An arginine at the end of a helix, just ahead of a short glycine-leucine-serine loop, was the landmark of this site on dephospho-CoA kinase from Opitutae. The binder was a nanobody. All structures and outcomes here were computed rather than measured, so every effect on binding reflects how a predicted interface was rated.

Target sequence: MSRQKKIFQGLLESDSLAMITSMCPFPGKSVVGLTGGIACGKSAALEIFLKNGWEAISTDQLAAEILATDQTVREQLLGRWKNEVFDERGIVDKRRIAEIVFTEARERSWLEGVLHPLIREAWREKIKSTDQSLFVVEIPLLFENDLQSHFVRTISLFASRELQHQRLLERGLSDHQANARIDSQMAPERKAELADVVLLGSGSLEFLERQVLLFLNAFSEKQPQP

Starting nanobody: QVQLVESGGGLVQAGGSLRLSCAASGSISSILSVGWYRQAPGKQREVVATSNSDGSINYADSVKGRFTISRDNDKNTVDLQMNNLKPEDTADYYCRATKEQFPSLFKDYWGQGTQVTVSS

Modelled complex:
Amino acid sequence: MSRQKKIFQGLLESDSLAMITSMCPFPGKSVVGLTGGIACGKSAALEIFLKNGWEAISTDQLAAEILATDQTVREQLLGRWKNEVFDERGIVDKRRIAEIVFTEARERSWLEGVLHPLIREAWREKIKSTDQSLFVVEIPLLFENDLQSHFVRTISLFASRELQHQRLLERGLSDHQANARIDSQMAPERKAELADVVLLGSGSLEFLERQVLLFLNAFSEKQPQP
Amino acid sequence: QVQLVESGGGLVQAGGSLRLSCAASGSISSILSVGWYRQAPGKQREVVATSNSDGSINYADSVKGRFTISRDNDKNTVDLQMNNLKPEDTADYYCRATKEQFPSLFKDYWGQGTQVTVSS
């Protein structure tokens, strides 16, 4: 199935969406999972959802907040990596962490093991603790961690490897750093095959917005009205 | 937090020179990249020059040989020396800094911009 066919086919399967919603672990709420490769447009899509009345949750932002504030995590970082990942003020230096985890798969797995339970608790609590009923949760490793059953729909942002690489170089990564980031995740083509809906992140912001609006219109047209 | 303040813009004749300066406040020791971008009327913002943490420097093809980016870590400044200016260089110029806040999570900081007008 082509990526364009998947976009349109996903929008037309709202009956399937209704059945998935009835099996959701968050009764009375619609929680959409958003993923995609690095630099494929996930943050832009998240902002468009937010602008349209959805509550948006970024799990990478949660991870950054946990690294910055959680005392137990701080103690684990100090025990594992000593002062190598702290600056001279004793503050966590996330760039030094990035260098370790993109060169050492064992260290990446260790950090994920520390963070993933805390991230999972944080986004689940955000969903449960508010009166909002519409959530989009951005999870870069959604399919790698088999999380798709938690969501009424999954969306993957797609862009070619060439565009991902170009965007990372523009961010200041070297060629090796960019390739390491891209290669640390499932390929965008594979994520597109697994997702319910694919959005193209290679065009203009306006084009991405039109795609999100089509998704939202199809989603709301199938919801029963009182 | 990083705050960026540009200066040095103005009106200049074609063939002339300007030096733009970007003063950064806050911690810049963890900055992945800092650079200059521009936006001409009716056009998308485009990269002009970047100075990356690995020491590499990149220039847009349209400015190679005419513009020079330089970084002074002691003063926390990033300058853009613009020589042999052309009317096509007329734009708002923006300083940008990029941090990696979590592996593969990037945060961009932008200045307010400074106007450069090159008259023929």
């Amino acid at each position: 199935m082509s990526r364009q066919k998947k976009i349109f086919q996903g929008l037309l399967e709202s009956d399937s969406l209704a059945m998935i919603t009835s099996m959701c672990p968050f009764p009375g709420k619609s929680v959409v999972g958003l993923t995609g490769g690095i630099a494929c447009g996930k943050s832009a899509a998240l902002e468009i959802f937010l602008k349209n009345g959805w509550e948006a949750i970024s799990t990478d932002q949660l991870a950054a907040e946990i690294l910055a504030t959680d005392q137990t995590v701080r103690e684990q970082l100090l025990g594992r990596w000593k002062n190598e990942v702290f600056d001279e003020r004793g503050i966590v230096d996330k760039r030094r962490i990035a260098e370790i985890v993109f060169t050492e798969a064992r260290e990446r797995s260790w950090l994920e093991g520390v963070l993933h339970p805390l991230i999972r608790e944080a986004w689940r609590e955000k969903i449960k603790s508010t009166d909002q009923s519409l959530f989009v949760v951005e999870i870069p490793l959604l399919f790698e961690n088999d999380l798709q059953s938690h969501f009424v729909r999954t969306i993957s942002l797609f862009a070619s490897r060439e565009l991902q690489h170009q965007r990372l170089l523009e961010r200041g990564l070297s060629d090796h750093q960019a390739n390491a980031r891209i290669d640390s995740q499932m390929a965008p083509e594979r994520k597109a095959e697994l997702a319910d809906v694919v959005l193209l992140g290679s065009g203009s912001l306006e084009f991405l917005e039109r795609q999100v609006l089509l998704f939202l219109n199809a989603f709301s047209e199938k919801q029963p009205q009182p | 937090q990083v705050q960026l303040v540009e200066s040095g813009g103005g009106l200049v004749q074609a063939g002339g020179s300007l030096r733009l300066s970007c003063a950064a406040s806050g911690s810049i020791s963890s900055i992945l990249s800092v650079g200059w971008y521009r936006q001409a009327p009716g056009k998308q913002r485009e990269v002009v020059a970047t100075s990356n943490s690995d020491g590499s420097i990149n220039y847009a093809d349209s400015v190679k040989g005419r513009f020079t980016i330089s970084r002074d870590n002691d003063k926390n400044t990033v300058d853009l020396q613009m020589n042999n200016l052309k009317p096509e260089d007329t734009a708002d110029y923006y300083c940008r800094a990029t941090k990696e806040q979590f592996p593969s999570l990037f945060k961009d900081y932008w200045g307010q911009g400074t106007q450069v007008t090159v008259s023929s």

Each mutant was made from, and compared with, the best design up to that point, called the reference.

The first swap was S104Y in CDR3, where the serine had no assignable contacts because the starting nanobody could not be placed reliably. The mutant scored above the start and became the reference. Tyr104 lay against the target's Ile38, Phe102, Pro140, Leu141 and Gln185 and hydrogen-bonded to its Ser184. A large ring with a polar tip probably suited this mostly hydrophobic pocket and anchored the loop.

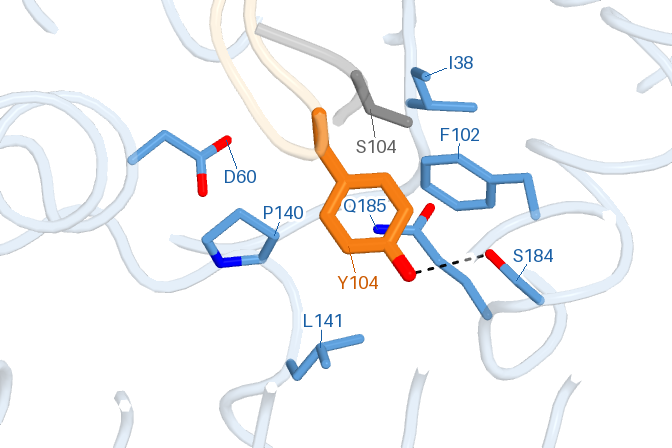
S104Y, with the old side chain gray, the new one orange and target residues in blue, including Ile38, Phe102, Pro140, Leu141 and Ser184. The close-ups each come from a single predicted structure, whose polar contacts are dashed; the text follows the consensus of the predictions, so the two can differ.

In CDR2, N52A shortened an asparagine that rested on target Gly172. It scored far above the reference and was kept. Ala52 now touched target Ser174, while binder Ser33 and Tyr37 gained hydrogen bonds to the backbone of target Arg171 and Glu170, respectively. Binder Leu32 and Phe102 gave up some contacts, but the smaller side chain may have let the nanobody settle better against the target's loop.

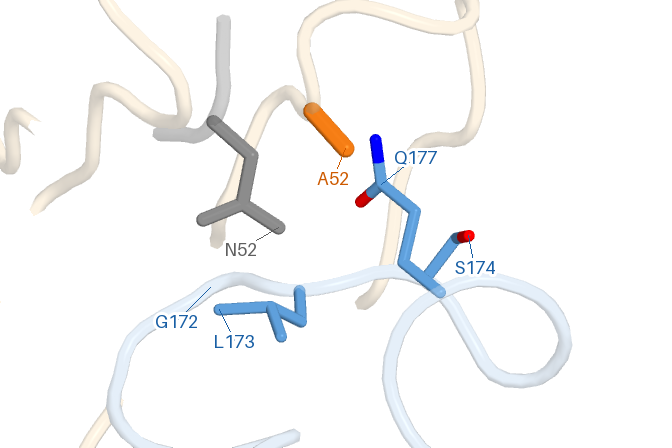
N52A beside target Gly172, Leu173, Ser174 and Gln177.

Next door, S53Y replaced a serine hydrogen-bonded to target Gln177. The score fell far below the reference. The tyrosine leaned on target Arg95 instead, and binder Ser33, Thr50 and Ala52 lost their packing against the target's Gly172 and Ser174, suggesting that its bulk displaced this face of the nanobody.

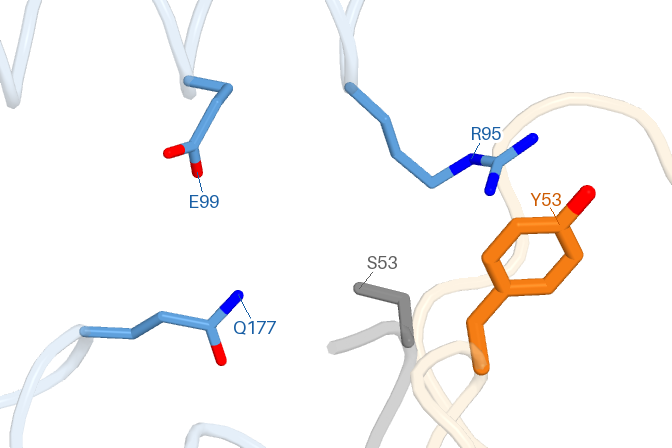
S53Y with target Arg95, Glu99 and Gln177.

E100V removed a CDR3 glutamate that touched target Phe102 and formed a salt bridge with target Arg181. This mutant scored above the reference and took its place. Val100 sat against the target's Lys94, Arg95 and Ala98, and new hydrogen bonds joined binder Ser30 to target Asp93 and the backbone of binder Tyr104 to target Asp60. Packing on the nonpolar parts of that helix, together with these adjustments, apparently outweighed the salt bridge.

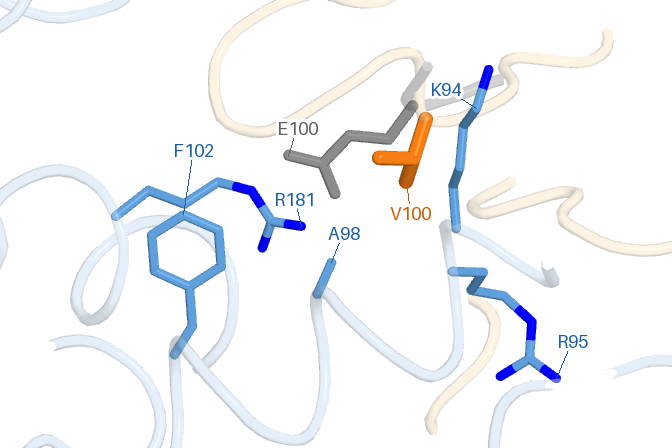
E100V among target Lys94, Arg95, Ala98, Phe102 and Arg181.

A52G took away the CDR2 methyl group that contacted target Ser174, and the result scored far below the reference. Glycine only grazed target Gly172, and binder Ser53 lost its bond to target Gln177. Since alanine had also beaten asparagine, the position seemed to need a small side chain, with glycine perhaps leaving a gap or loosening the loop.

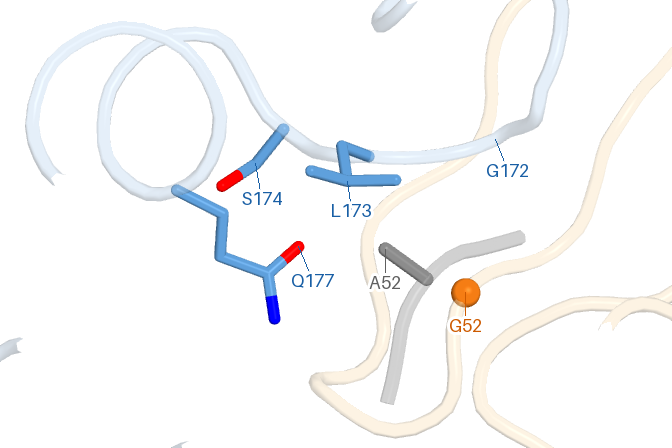
A52G near target Gly172, Leu173, Ser174 and Gln177.

F106L changed a CDR3 ring nestled among the target's Ile38, Leu168, Arg171 and Leu173. It scored about level with the reference, so phenylalanine stayed. Leucine kept only the Arg171 and Leu173 contacts, but its backbone gained a hydrogen bond to that arginine, and binder Thr98 bonded to the arginine's backbone. These may have offset the lost packing.

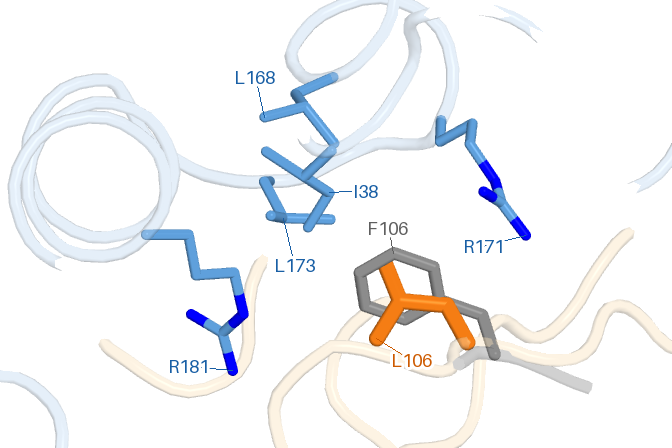
F106L with target Ile38, Leu168, Arg171 and Leu173.

The adjacent swap, L105F, enlarged a leucine that touched target Asp60 and Gln61 and bonded to Asp60 through its backbone. This one scored below the reference. Phenylalanine retained both Asp60 interactions and lost Gln61. A rigid, nonpolar ring was probably a poor match for such polar surroundings.

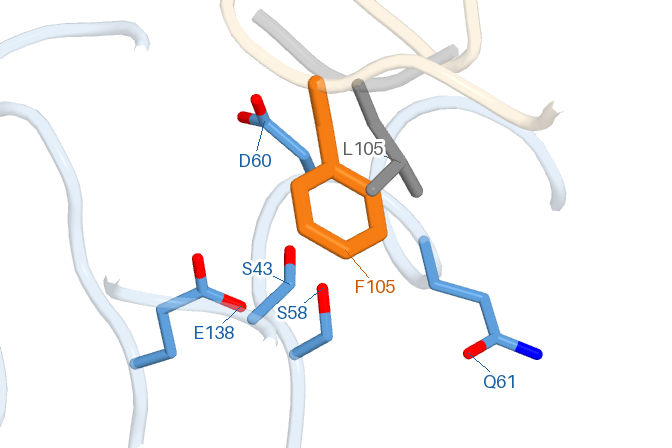
L105F near target Ser43, Ser58, Asp60, Gln61 and Glu138.

In CDR1, S33A stripped the hydroxyl from a serine that hydrogen-bonded to the backbone of target Arg171 and lay on target Gly172. The mutant scored far below the reference. No dependable placement emerged, so there were no new contacts to inspect, but so large a response to so small a change suggested that the hydrogen bond mattered.

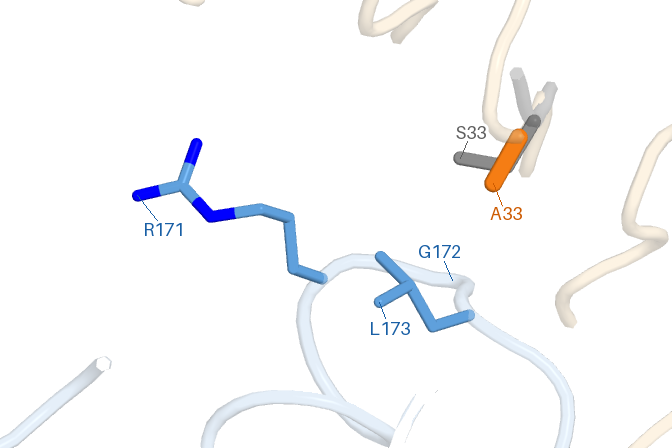
S33A laid onto the earlier design's pose, with target Arg171, Gly172 and Leu173.

T98I put a larger, nonpolar residue in place of a CDR3 threonine touching target Arg171. The score hardly moved, and the swap was not kept. Isoleucine touched the same arginine, while the hydrogen bond from binder Ser33 shifted to the backbone of target Gly172. Either branched side chain appeared adequate here.

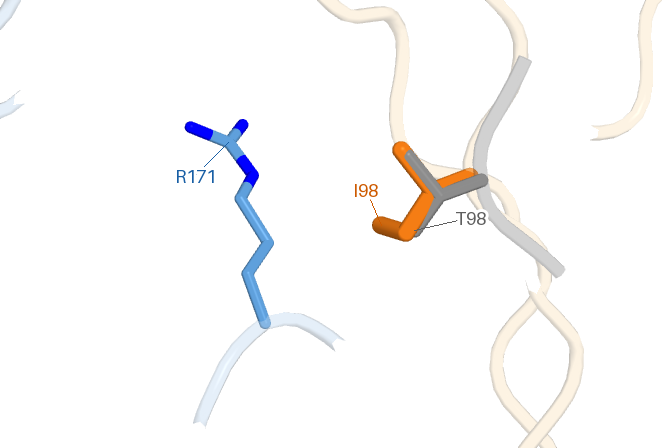
T98I beside target Arg171.

D54Y exchanged a CDR2 aspartate that hydrogen-bonded to target Ser174. It scored far below the reference, and the nanobody's position became uncertain. Loss of the bond, crowding by the ring, or both could have been responsible.

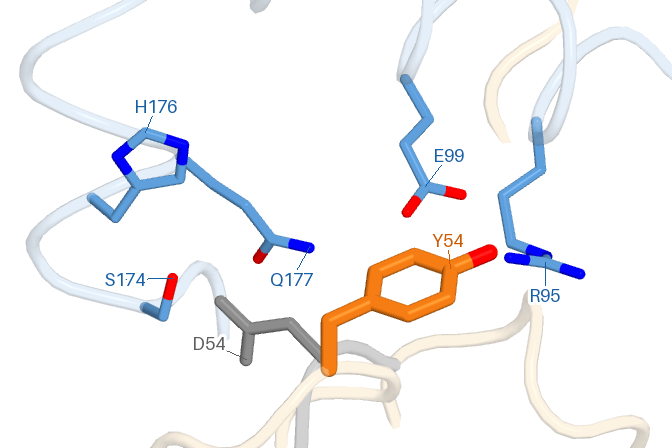
D54Y superimposed on the earlier design's pose, with target Arg95, Ser174, His176 and Gln177.

L105S returned to the CDR3 leucine that lay against target Asp60 and Gln61. Scoring above the reference, this mutant was carried forward. Ser105 kept the backbone bond to Asp60 and added a side-chain bond to it, while binder Phe102 regained contact with target Lys94. Serine, like phenylalanine, gave up Gln61, so the difference between them more likely came from size and from offering the carboxylate a hydrogen-bond donor.

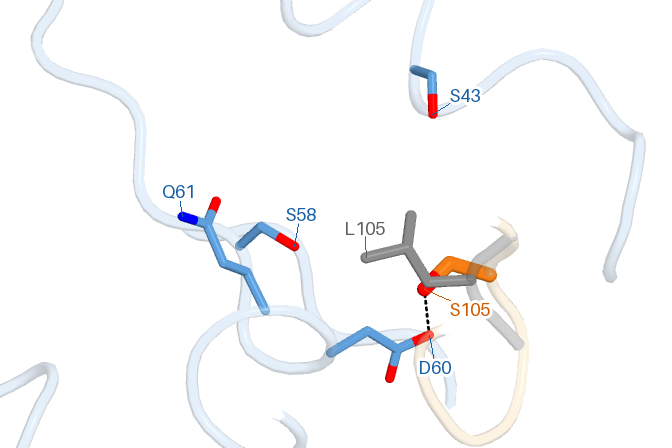
L105S with target Ser43, Ser58, Asp60 and Gln61.

Y104D replaced the CDR3 tyrosine that occupied the pocket around target Ile38, Phe102, Pro140 and Leu141 and bonded to target Ser184 and Asp60. The score dropped below the reference. Aspartate still touched Ile38 and found a hydrogen bond to target Gln185, but lost the other packing and brought a negative charge close to Asp60. Both the emptier pocket and the repulsion probably contributed.

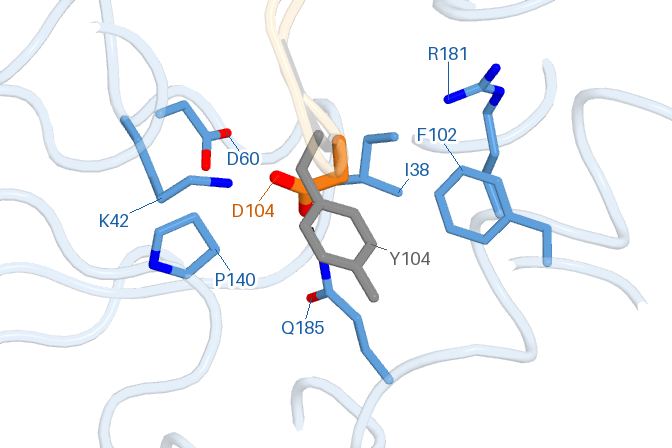
Y104D among target Ile38, Asp60, Phe102, Pro140 and Gln185.

With S53R, a long, positive side chain replaced the CDR2 serine bonded to target Gln177. This mutant scored far below the reference. Arg53 pressed against the like-charged target Arg95, and binder Ser30 lost its bonds to target Asp93 and Lys94. Repulsion may have played a part, but neutral tyrosine had also fared badly, pointing to bulk and the missing Gln177 bond as shared causes.

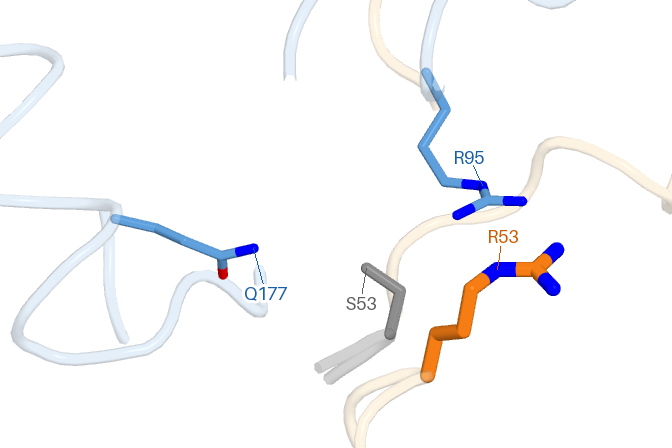
S53R with target Arg95 and Gln177.

S33D placed a carboxylate where the CDR1 serine met target Gly172 and the backbone of target Arg171. Its score was far below the reference, and the complex could not be modelled with confidence. Neither aspartate nor alanine can normally donate a side-chain hydrogen bond to a backbone carbonyl, which would account for both results.

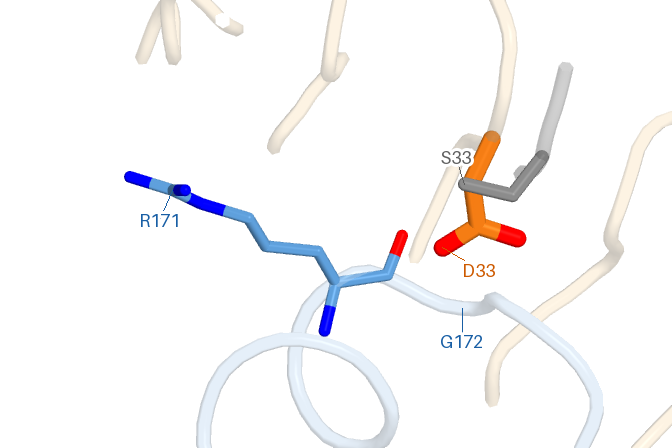
S33D overlaid on the earlier design's pose, beside target Arg171 and Gly172.

Also in CDR1, S29K lengthened a serine that touched target Asp87. The mutant scored on a par with the reference and was not adopted. Lysine only brushed target Arg95, and binder Ser30 lost its bonds to target Asp93 and Lys94, implying that this edge of the interface contributed little.

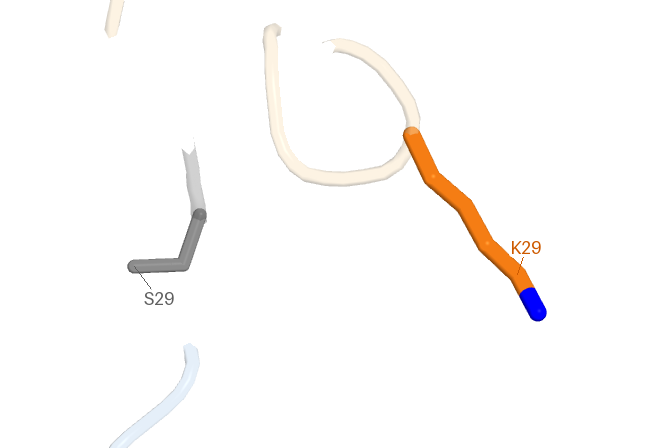
S29K with the old binder laid onto the new pose and no target residue near enough to draw.

S105K altered the CDR3 serine that held target Asp60 through both backbone and side chain. It scored far below the reference and yielded no trustworthy placement. Although lysine offered the opposite charge to Asp60, it was probably too long for a spot where serine had outscored both leucine and phenylalanine.

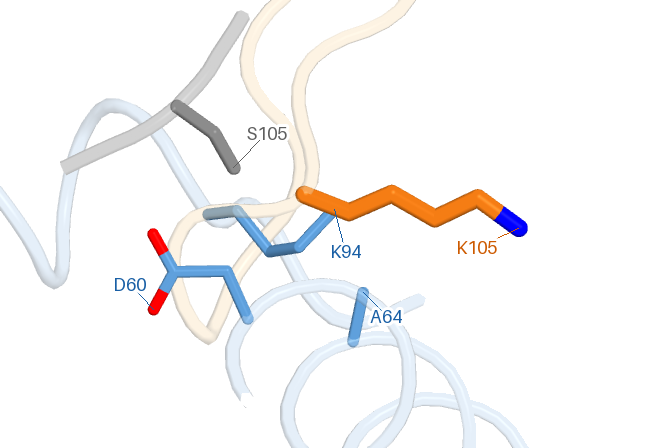
S105K laid onto the earlier design's pose, with target Asp60, Ala64 and Lys94.

The best design overall was N52A/E100V/S104Y/L105S, which scored far above the start and had a confidently predicted interface.

Final nanobody: QVQLVESGGGLVQAGGSLRLSCAASGSISSILSVGWYRQAPGKQREVVATSASDGSINYADSVKGRFTISRDNDKNTVDLQMNNLKPEDTADYYCRATKVQFPYSFKDYWGQGTQVTVSS

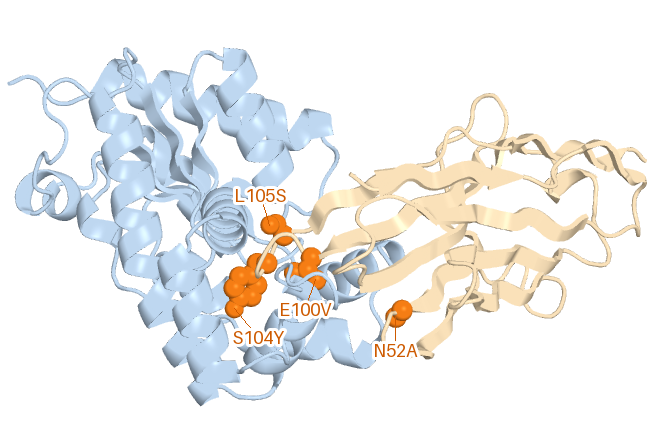
The whole final complex, with the target pale blue, the binder pale orange and the side chains of N52A/E100V/S104Y/L105S as orange spheres.

Taken together, the predictions favored a binder that engaged two areas. In the first, CDR3 supplied a tyrosine at 104 for the target's pocket of Ile38, Phe102, Pro140 and Leu141, a small hydrogen-bond donor at 105 for target Asp60, and a compact hydrophobic residue at 100 for the helix bearing target Lys94 and Ala98. In the second, the target's stretch from Glu170 through Arg171 to Gln177 was best met by short side chains on the binder: serine at 33, alanine at 52, serine at 53 and aspartate at 54.

The predictions tolerated lysine at binder position 29, isoleucine at 98 and leucine at 106, without rewarding them. They argued against bulk at 53, 54 or 105, glycine or asparagine at 52, an acid at 104, and loss of the hydroxyl at 33. Among the swaps tried, close fit and well-placed hydrogen bonds seemed to count for more in predicted binding than pairing opposite charges.